The starting design is a 72-residue minibinder of three helices, set against a DUF86 domain-containing protein from Arcobacteraceae. Every structure and binding effect here is a model prediction, and experiments might show otherwise.

Target sequence: MSENKFDAMQFSEILKDTNFSDDISIKDIKLNDKDYLNKRFGIKRYLFNNILDSIETINFAFSSKIDSKIVQSSIYMNIMRVDEEFYKLKDDCEFEVLQKFDSEDLKFIREIRNLIEFNYEKIEHKDIYIIVKKVLPNIKNIIENID

Starting design: FEEAKRVIEEKVEEASSKRHALRVLSLIYIILDDMYEKAVGESDSEEEIEEHDEIHERIKDFIHEVADEIMQ

The binder's second helix makes most of the interface, laying L27, I28, I30, I31, L32 and M35 across a hydrophobic surface that includes target F6, F11, L15, F20 and I26. The first helix runs beside target L15 and K16, while the third reaches from target F6 to target K90 and F95. Each design below adds substitutions to the template, meaning the best design so far.

## Design 1: D68W

Set against the template, the D68W variant is predicted to be an equivalent binder. D68, on the third helix, forms a salt bridge with target K90, whereas tryptophan finds no steady partner. The ion pair appears dispensable, as exposed ones often are when water competes for both charges. The template is unchanged.

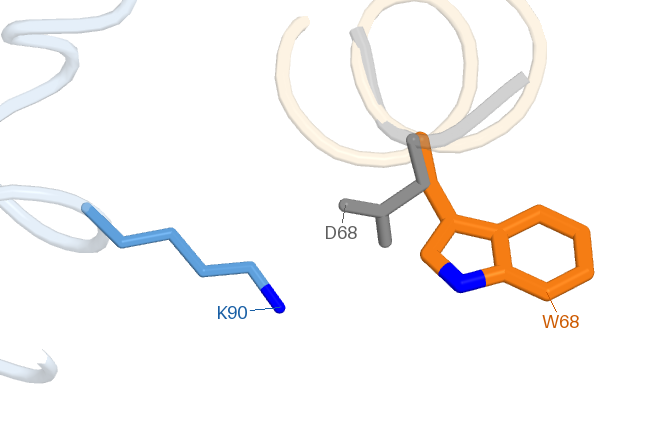
D68W beside target K90, with the old side chain in gray, the new one in orange and target residues in blue. The close-ups each come from a single predicted structure, whose polar contacts are dashed; the discussion ignores those that don't recur across predictions.

## Design 2: L25F and I55V

Following L25F and I55V, predicted binding is reduced, and both are dropped. Position 25, on the second helix, meets target F95 with either side chain. On the third helix, the smaller V55 still touches target F6 and adds target A8. Nearby, binder M71 trades target Q99 for K90, and binder R19 loses its contact with target E96. The bulkier ring may disturb that end of the interface, but either substitution could be responsible.

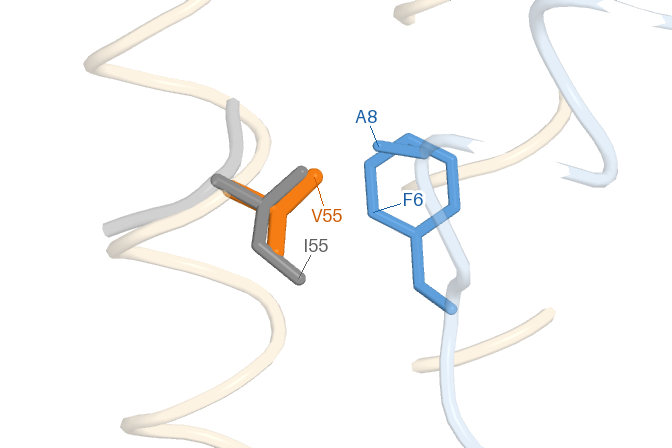
I55V with target F6 and A8.

## Design 3: M35I, H64V and M71P

After M35I, H64V and M71P, the binder is expected to hold the target far more loosely, and the template stays. The variant has no reliable docked position, so only the old contacts can guide us. M35 nestles among target F6, Q10, F11 and I14. H64 hydrogen-bonds to the backbone of target K90 and touches D91, C93 and F95, while M71 lies against target F95 and Q99. Shorter, branched side chains and a proline plausibly compromise both ends of the site at once.

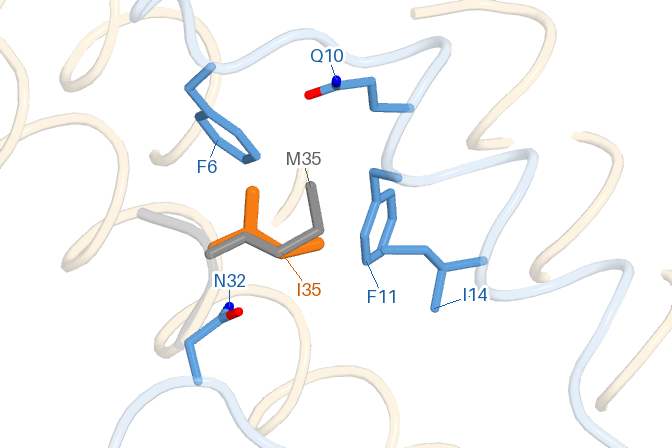
M35I, with the variant laid onto the earlier design's pose, among target F6, Q10, F11, I14 and N32.

## Design 4: H52Y

If H52Y is made, the binder is predicted to bind better. Both rings rest against target F6 from the third helix, and binder A39 now also touches target K5. Tyrosine probably gives the phenylalanine a broader, less polar face than histidine does. This variant becomes the template.

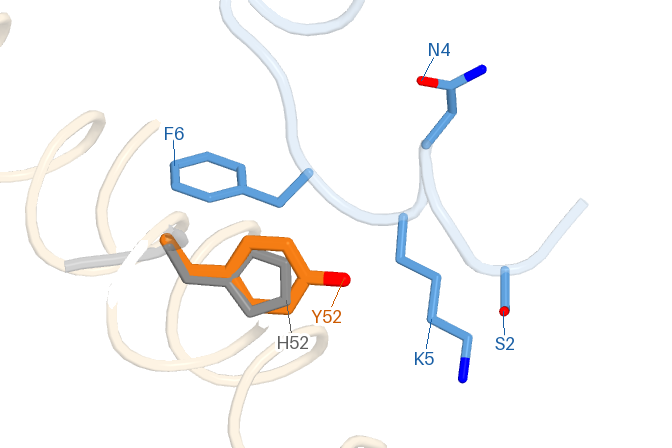
H52Y near target S2, N4, K5 and F6.

## Design 5: K38N and A67Y

Introduced together, K38N and A67Y improve predicted binding. Position 38, late in the second helix, touches target N32 before and after. On the third helix, A67 reaches only target F95, while tyrosine spans F95 and K90, a reasonable fit since an aromatic ring can lie along a lysine's hydrocarbon stem. Binder I8 also gains target F11, though binder I30 loses target L31. The tyrosine offers the clearer explanation, but neither substitution is tested alone. Both enter the template.

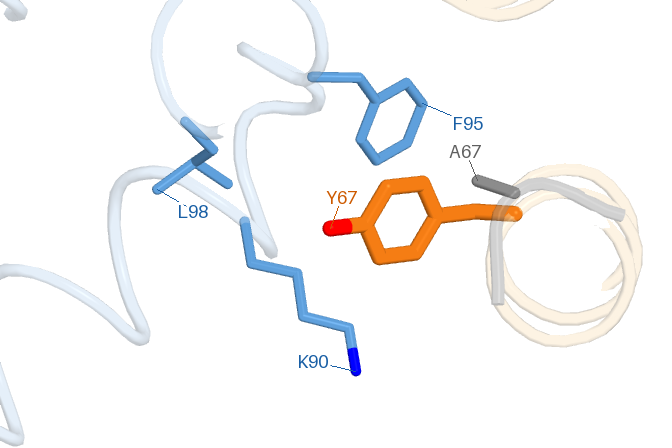
A67Y with target K90, F95 and L98.

## Design 6: R23K

With R23K, binding is expected to stay level with the template, which keeps its arginine. R23, early in the second helix, hydrogen-bonds to the backbone of target I24 and forms a salt bridge with target E96. Lysine gives up that bridge but bonds to the backbones of both target D22 and I24, which may compensate. Binder S26 also loses its hydrogen bonds to the backbone of target C93 and F95, at no evident net cost.

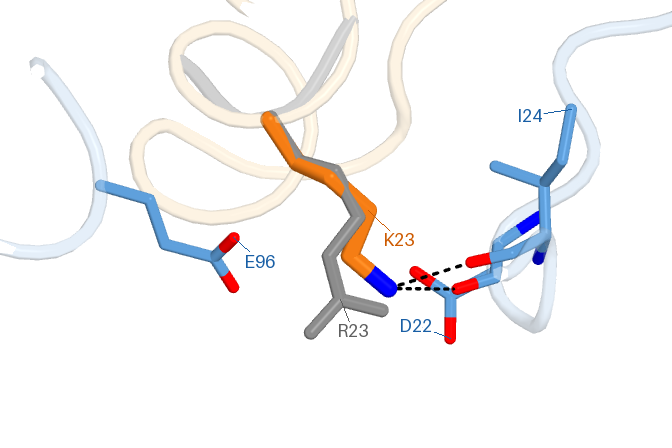
R23K with target D22, I24 and E96.

## Design 7: I30P, Y36H and D61A

The variant carrying I30P, Y36H and D61A is a weaker binder than the template in the prediction, and is set aside. P30 retains the isoleucine's partners, target I26, Y36 and R40. Binder position 36 still touches target F6, and position 61 has no steady contact either way. The S26 backbone bonds disappear, but design 6 tolerates that. Proline is my main suspect, because it lacks the amide hydrogen needed midway along the main binding helix.

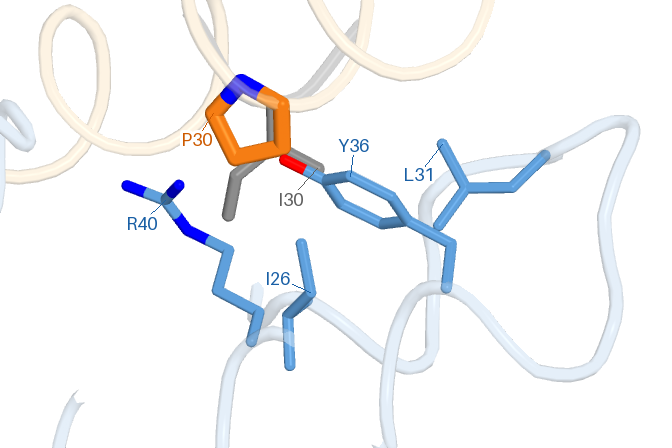
I30P with target I26, L31, Y36 and R40.

## Design 8: R19P

Following R19P, modelled binding is unaltered, so the template stands. R19 only grazes target E96 and Q99, and proline settles against Q99. This position lies at the start of the second helix, where proline is usually comfortable because the first turn's amides need no partners within the helix.

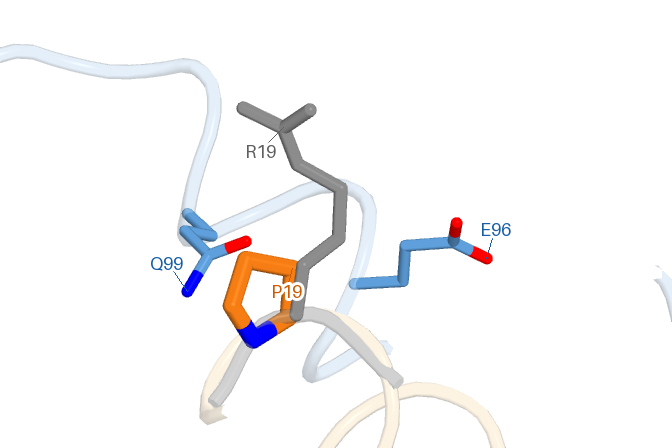
R19P near target E96 and Q99.

## Design 9: Y29R

After Y29R, the predicted grip on the target is much looser, and the substitution is dropped. Y29 lies against target R40 and C93. Arginine keeps C93 and hydrogen-bonds to the backbone of target D91, but leaves R40, and the bond from binder D33 to target Y36 also goes. I infer that a ring suits the space beside target R40 far better than a second positive charge does.

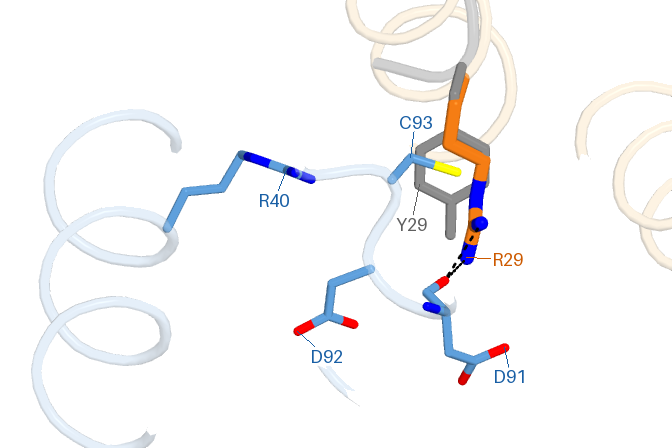
Y29R with target R40, D91, D92 and C93.

## Design 10: R19K, L32R and D34L

If R19K, L32R and D34L are made, the binder is expected to bind far worse, so none is kept. Position 19 stays marginal. L32 sits against target F6 and F11; arginine abandons F6 for a salt bridge with target D7, and binder M35 loses F6 too. D34 hydrogen-bonds to target N32 and to the backbone of target N32 and D33, which a leucine side chain cannot do. Either charging a hydrophobic patch or removing the loop's polar partner could account for the loss.

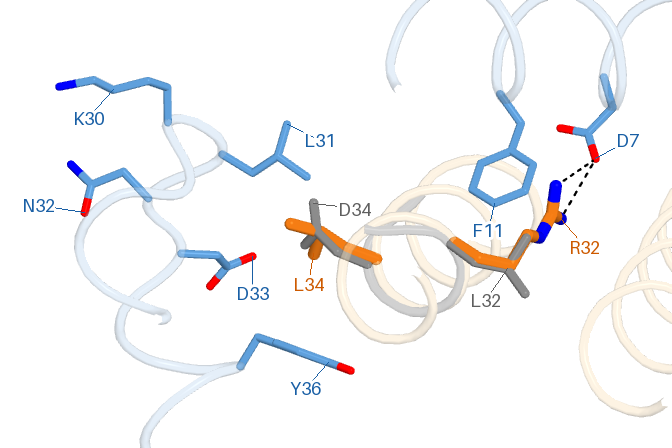
D34L and L32R with target D7, F11, K30, L31, N32, D33 and Y36.

## Design 11: D33E and D68W

Introduced into the template, D33E and D68W impair predicted binding and are left out. Binder D33 hydrogen-bonds to target Y36, which the longer glutamate hardly reaches. W68 again forfeits the salt bridge with target K90. Since D68W alone is neutral in design 1, suspicion falls on D33E, although the tryptophan now has Y67 for a neighbor and may behave differently.

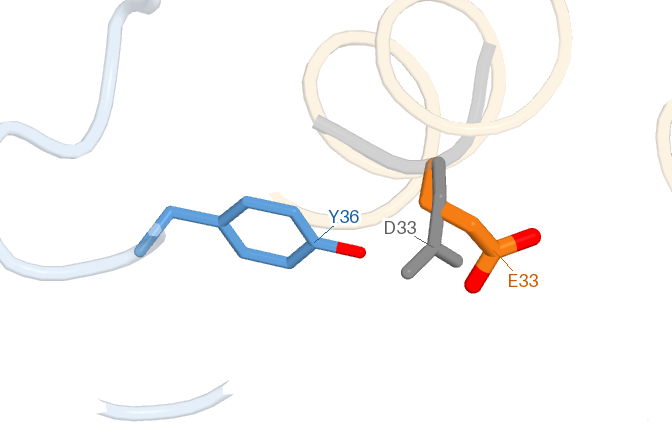
D33E beside target Y36.

## Design 12: F1M, Y36H and E42A

With F1M, Y36H and E42A, binding is expected to increase, and all three pass into the template. The N-terminal residue only brushes target A8 in either form, H36 keeps the tyrosine's contact with target F6, and A42 comes just within reach of target N4. Binder K11 gains a hydrogen bond to the backbone of target L15, while binder A4 loses one to target S12. These small shifts do not explain the gain. The result does suggest that Y36H is not the problem in design 7.

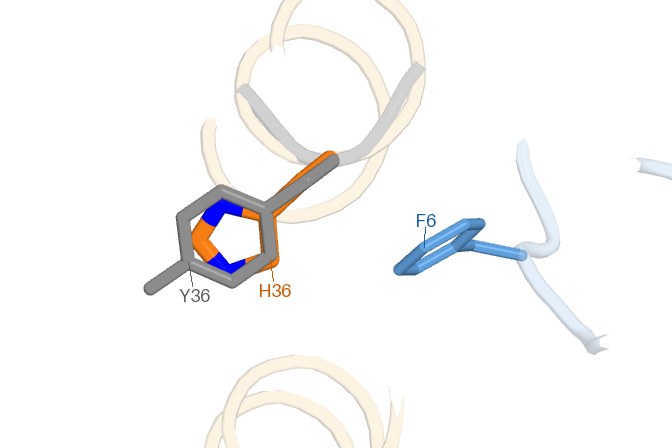
Y36H beside target F6.

## Design 13: L32F, H56L and I59Q

Set against the template, the L32F, H56L and I59Q variant is predicted to be a much weaker binder and is discarded. F32 touches target F11 and L15 but no longer F6, and L56 loses the histidine's faint contact with F6. Q59 still meets target F11, now offering a polar amide in place of hydrocarbon, and binder I8 loses F11. This aromatic patch seems sensitive to shape, polarity or both.

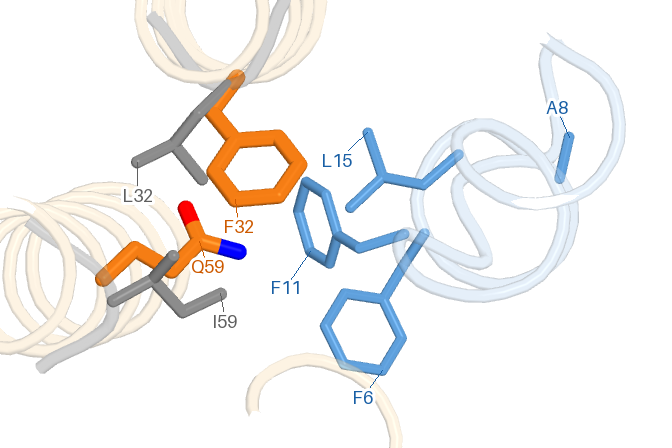
L32F and I59Q with target F6, A8, F11 and L15.

## Design 14: I30Q, Y52A and I63L

Following I30Q, Y52A and I63L, computed binding is reduced, and the template holds. Q30 keeps target I26 and Y36 but loses L31 and R40. A52 still touches target F6, though with only a methyl group in place of the ring favored in design 4. L63 largely withdraws from target F95. Each substitution thins a hydrophobic contact, so the cost may be shared.

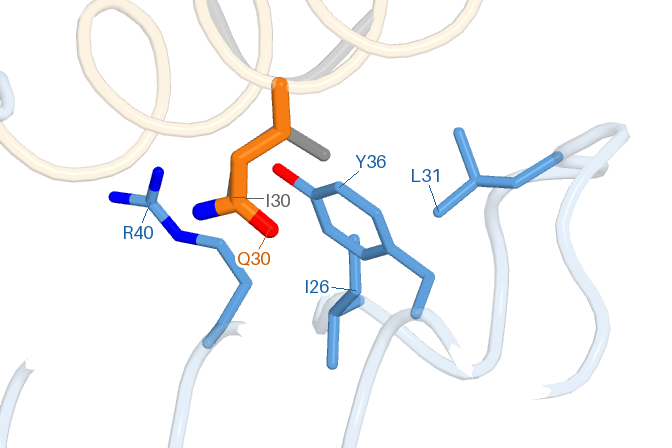
I30Q with target I26, L31, Y36 and R40.

## Design 15: Y29F

After Y29F, the binder is predicted to hold on about as tightly as the template, which retains tyrosine. Phenylalanine makes the same contacts with target R40 and C93. Read alongside design 9, this suggests that the ring matters and its hydroxyl adds little.

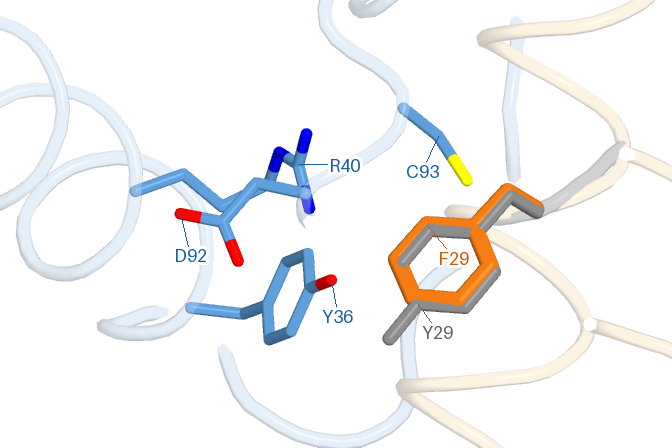
Y29F with target Y36, R40, D92 and C93.

## Design 16: D33E and D34E

If D33E and D34E are made, the binder is expected to bind worse, and neither is adopted. Here E33 keeps the hydrogen bond to target Y36 and adds a salt bridge with target R40, but it approaches the like-charged target D92, and binder Y29 loses R40. E34 retains the backbone bonds but loses the one to the side chain of target N32. The charges are unchanged, so the extra length probably spoils the fit.

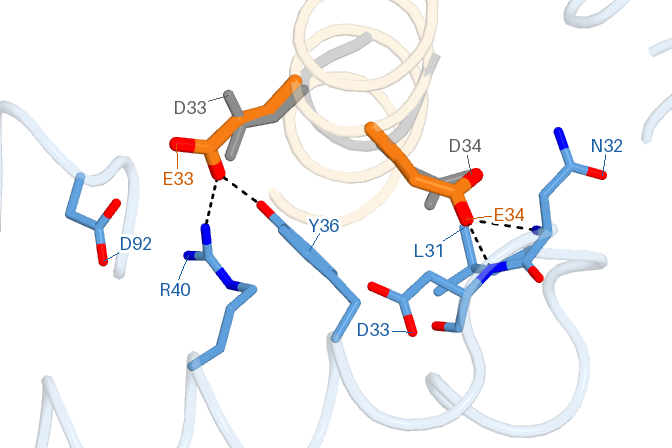
D34E and D33E with target L31, N32, D33, Y36, R40 and D92.

## Design 17: R23K

Introduced into the current template, R23K has no appreciable effect on predicted binding and is not carried forward. As in design 6, lysine exchanges the salt bridge with target E96 for an added backbone hydrogen bond, so that it engages both target D22 and I24, and binder S26 loses its backbone bonds. Either long, positive side chain seems to serve.

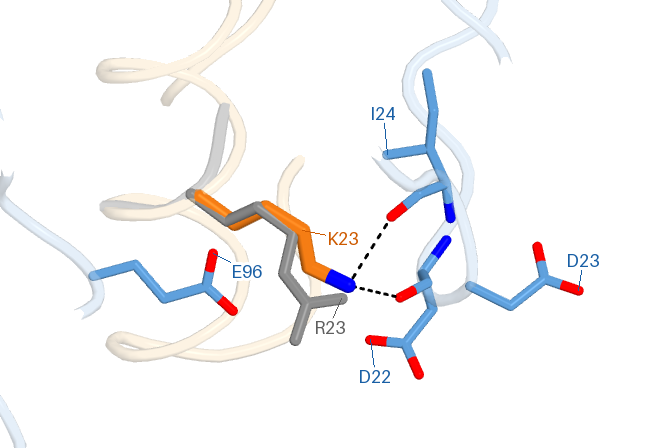
R23K with target D22, D23, I24 and E96.

## The final design

The best design overall is design 12, which carries F1M, Y36H, K38N, E42A, H52Y and A67Y. It is predicted to bind far better than the start, with a confidently modelled interface.

Final design: MEEAKRVIEEKVEEASSKRHALRVLSLIYIILDDMHENAVGASDSEEEIEEYDEIHERIKDFIHEVYDEIMQ

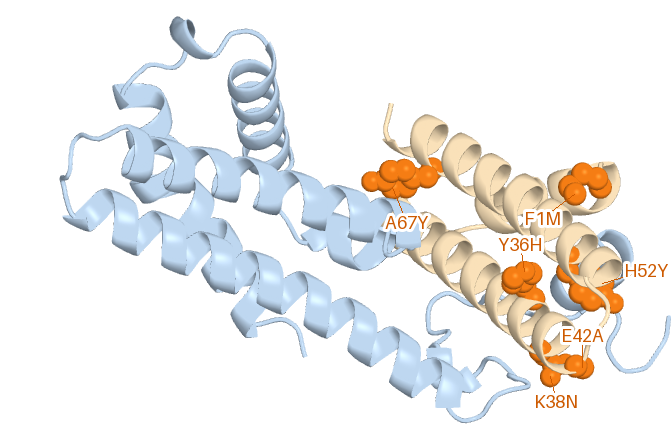
The final complex, with the target in pale blue, the binder in pale orange and side chains that differ from the start as orange spheres.

## What this target wants

The predictions favor a continuous hydrophobic face on the second helix, with aliphatic side chains at binder positions 30, 32 and 35, supported by I59 against target F11 and I63 against target F95. They also favor aspartates at binder 33 and 34, facing target Y36 and the N32 loop, and the retention of H64 near target K90. These preferences all rest on combined substitutions.

The cleanest evidence concerns rings: tyrosine at binder 52 against target F6, and tyrosine or phenylalanine at 29 against target R40 and C93. Tyrosine at 67, spanning target K90 and F95, probably helps too. Binder positions 19, 23 and 68 tolerate the single changes tried.

The predictions argue against a positive charge at 29, proline in the middle of the binding helix, polar side chains on the hydrophobic face, and lengthening the paired aspartates. In these models, a new salt bridge does not make up for disturbed packing and hydrogen bonds.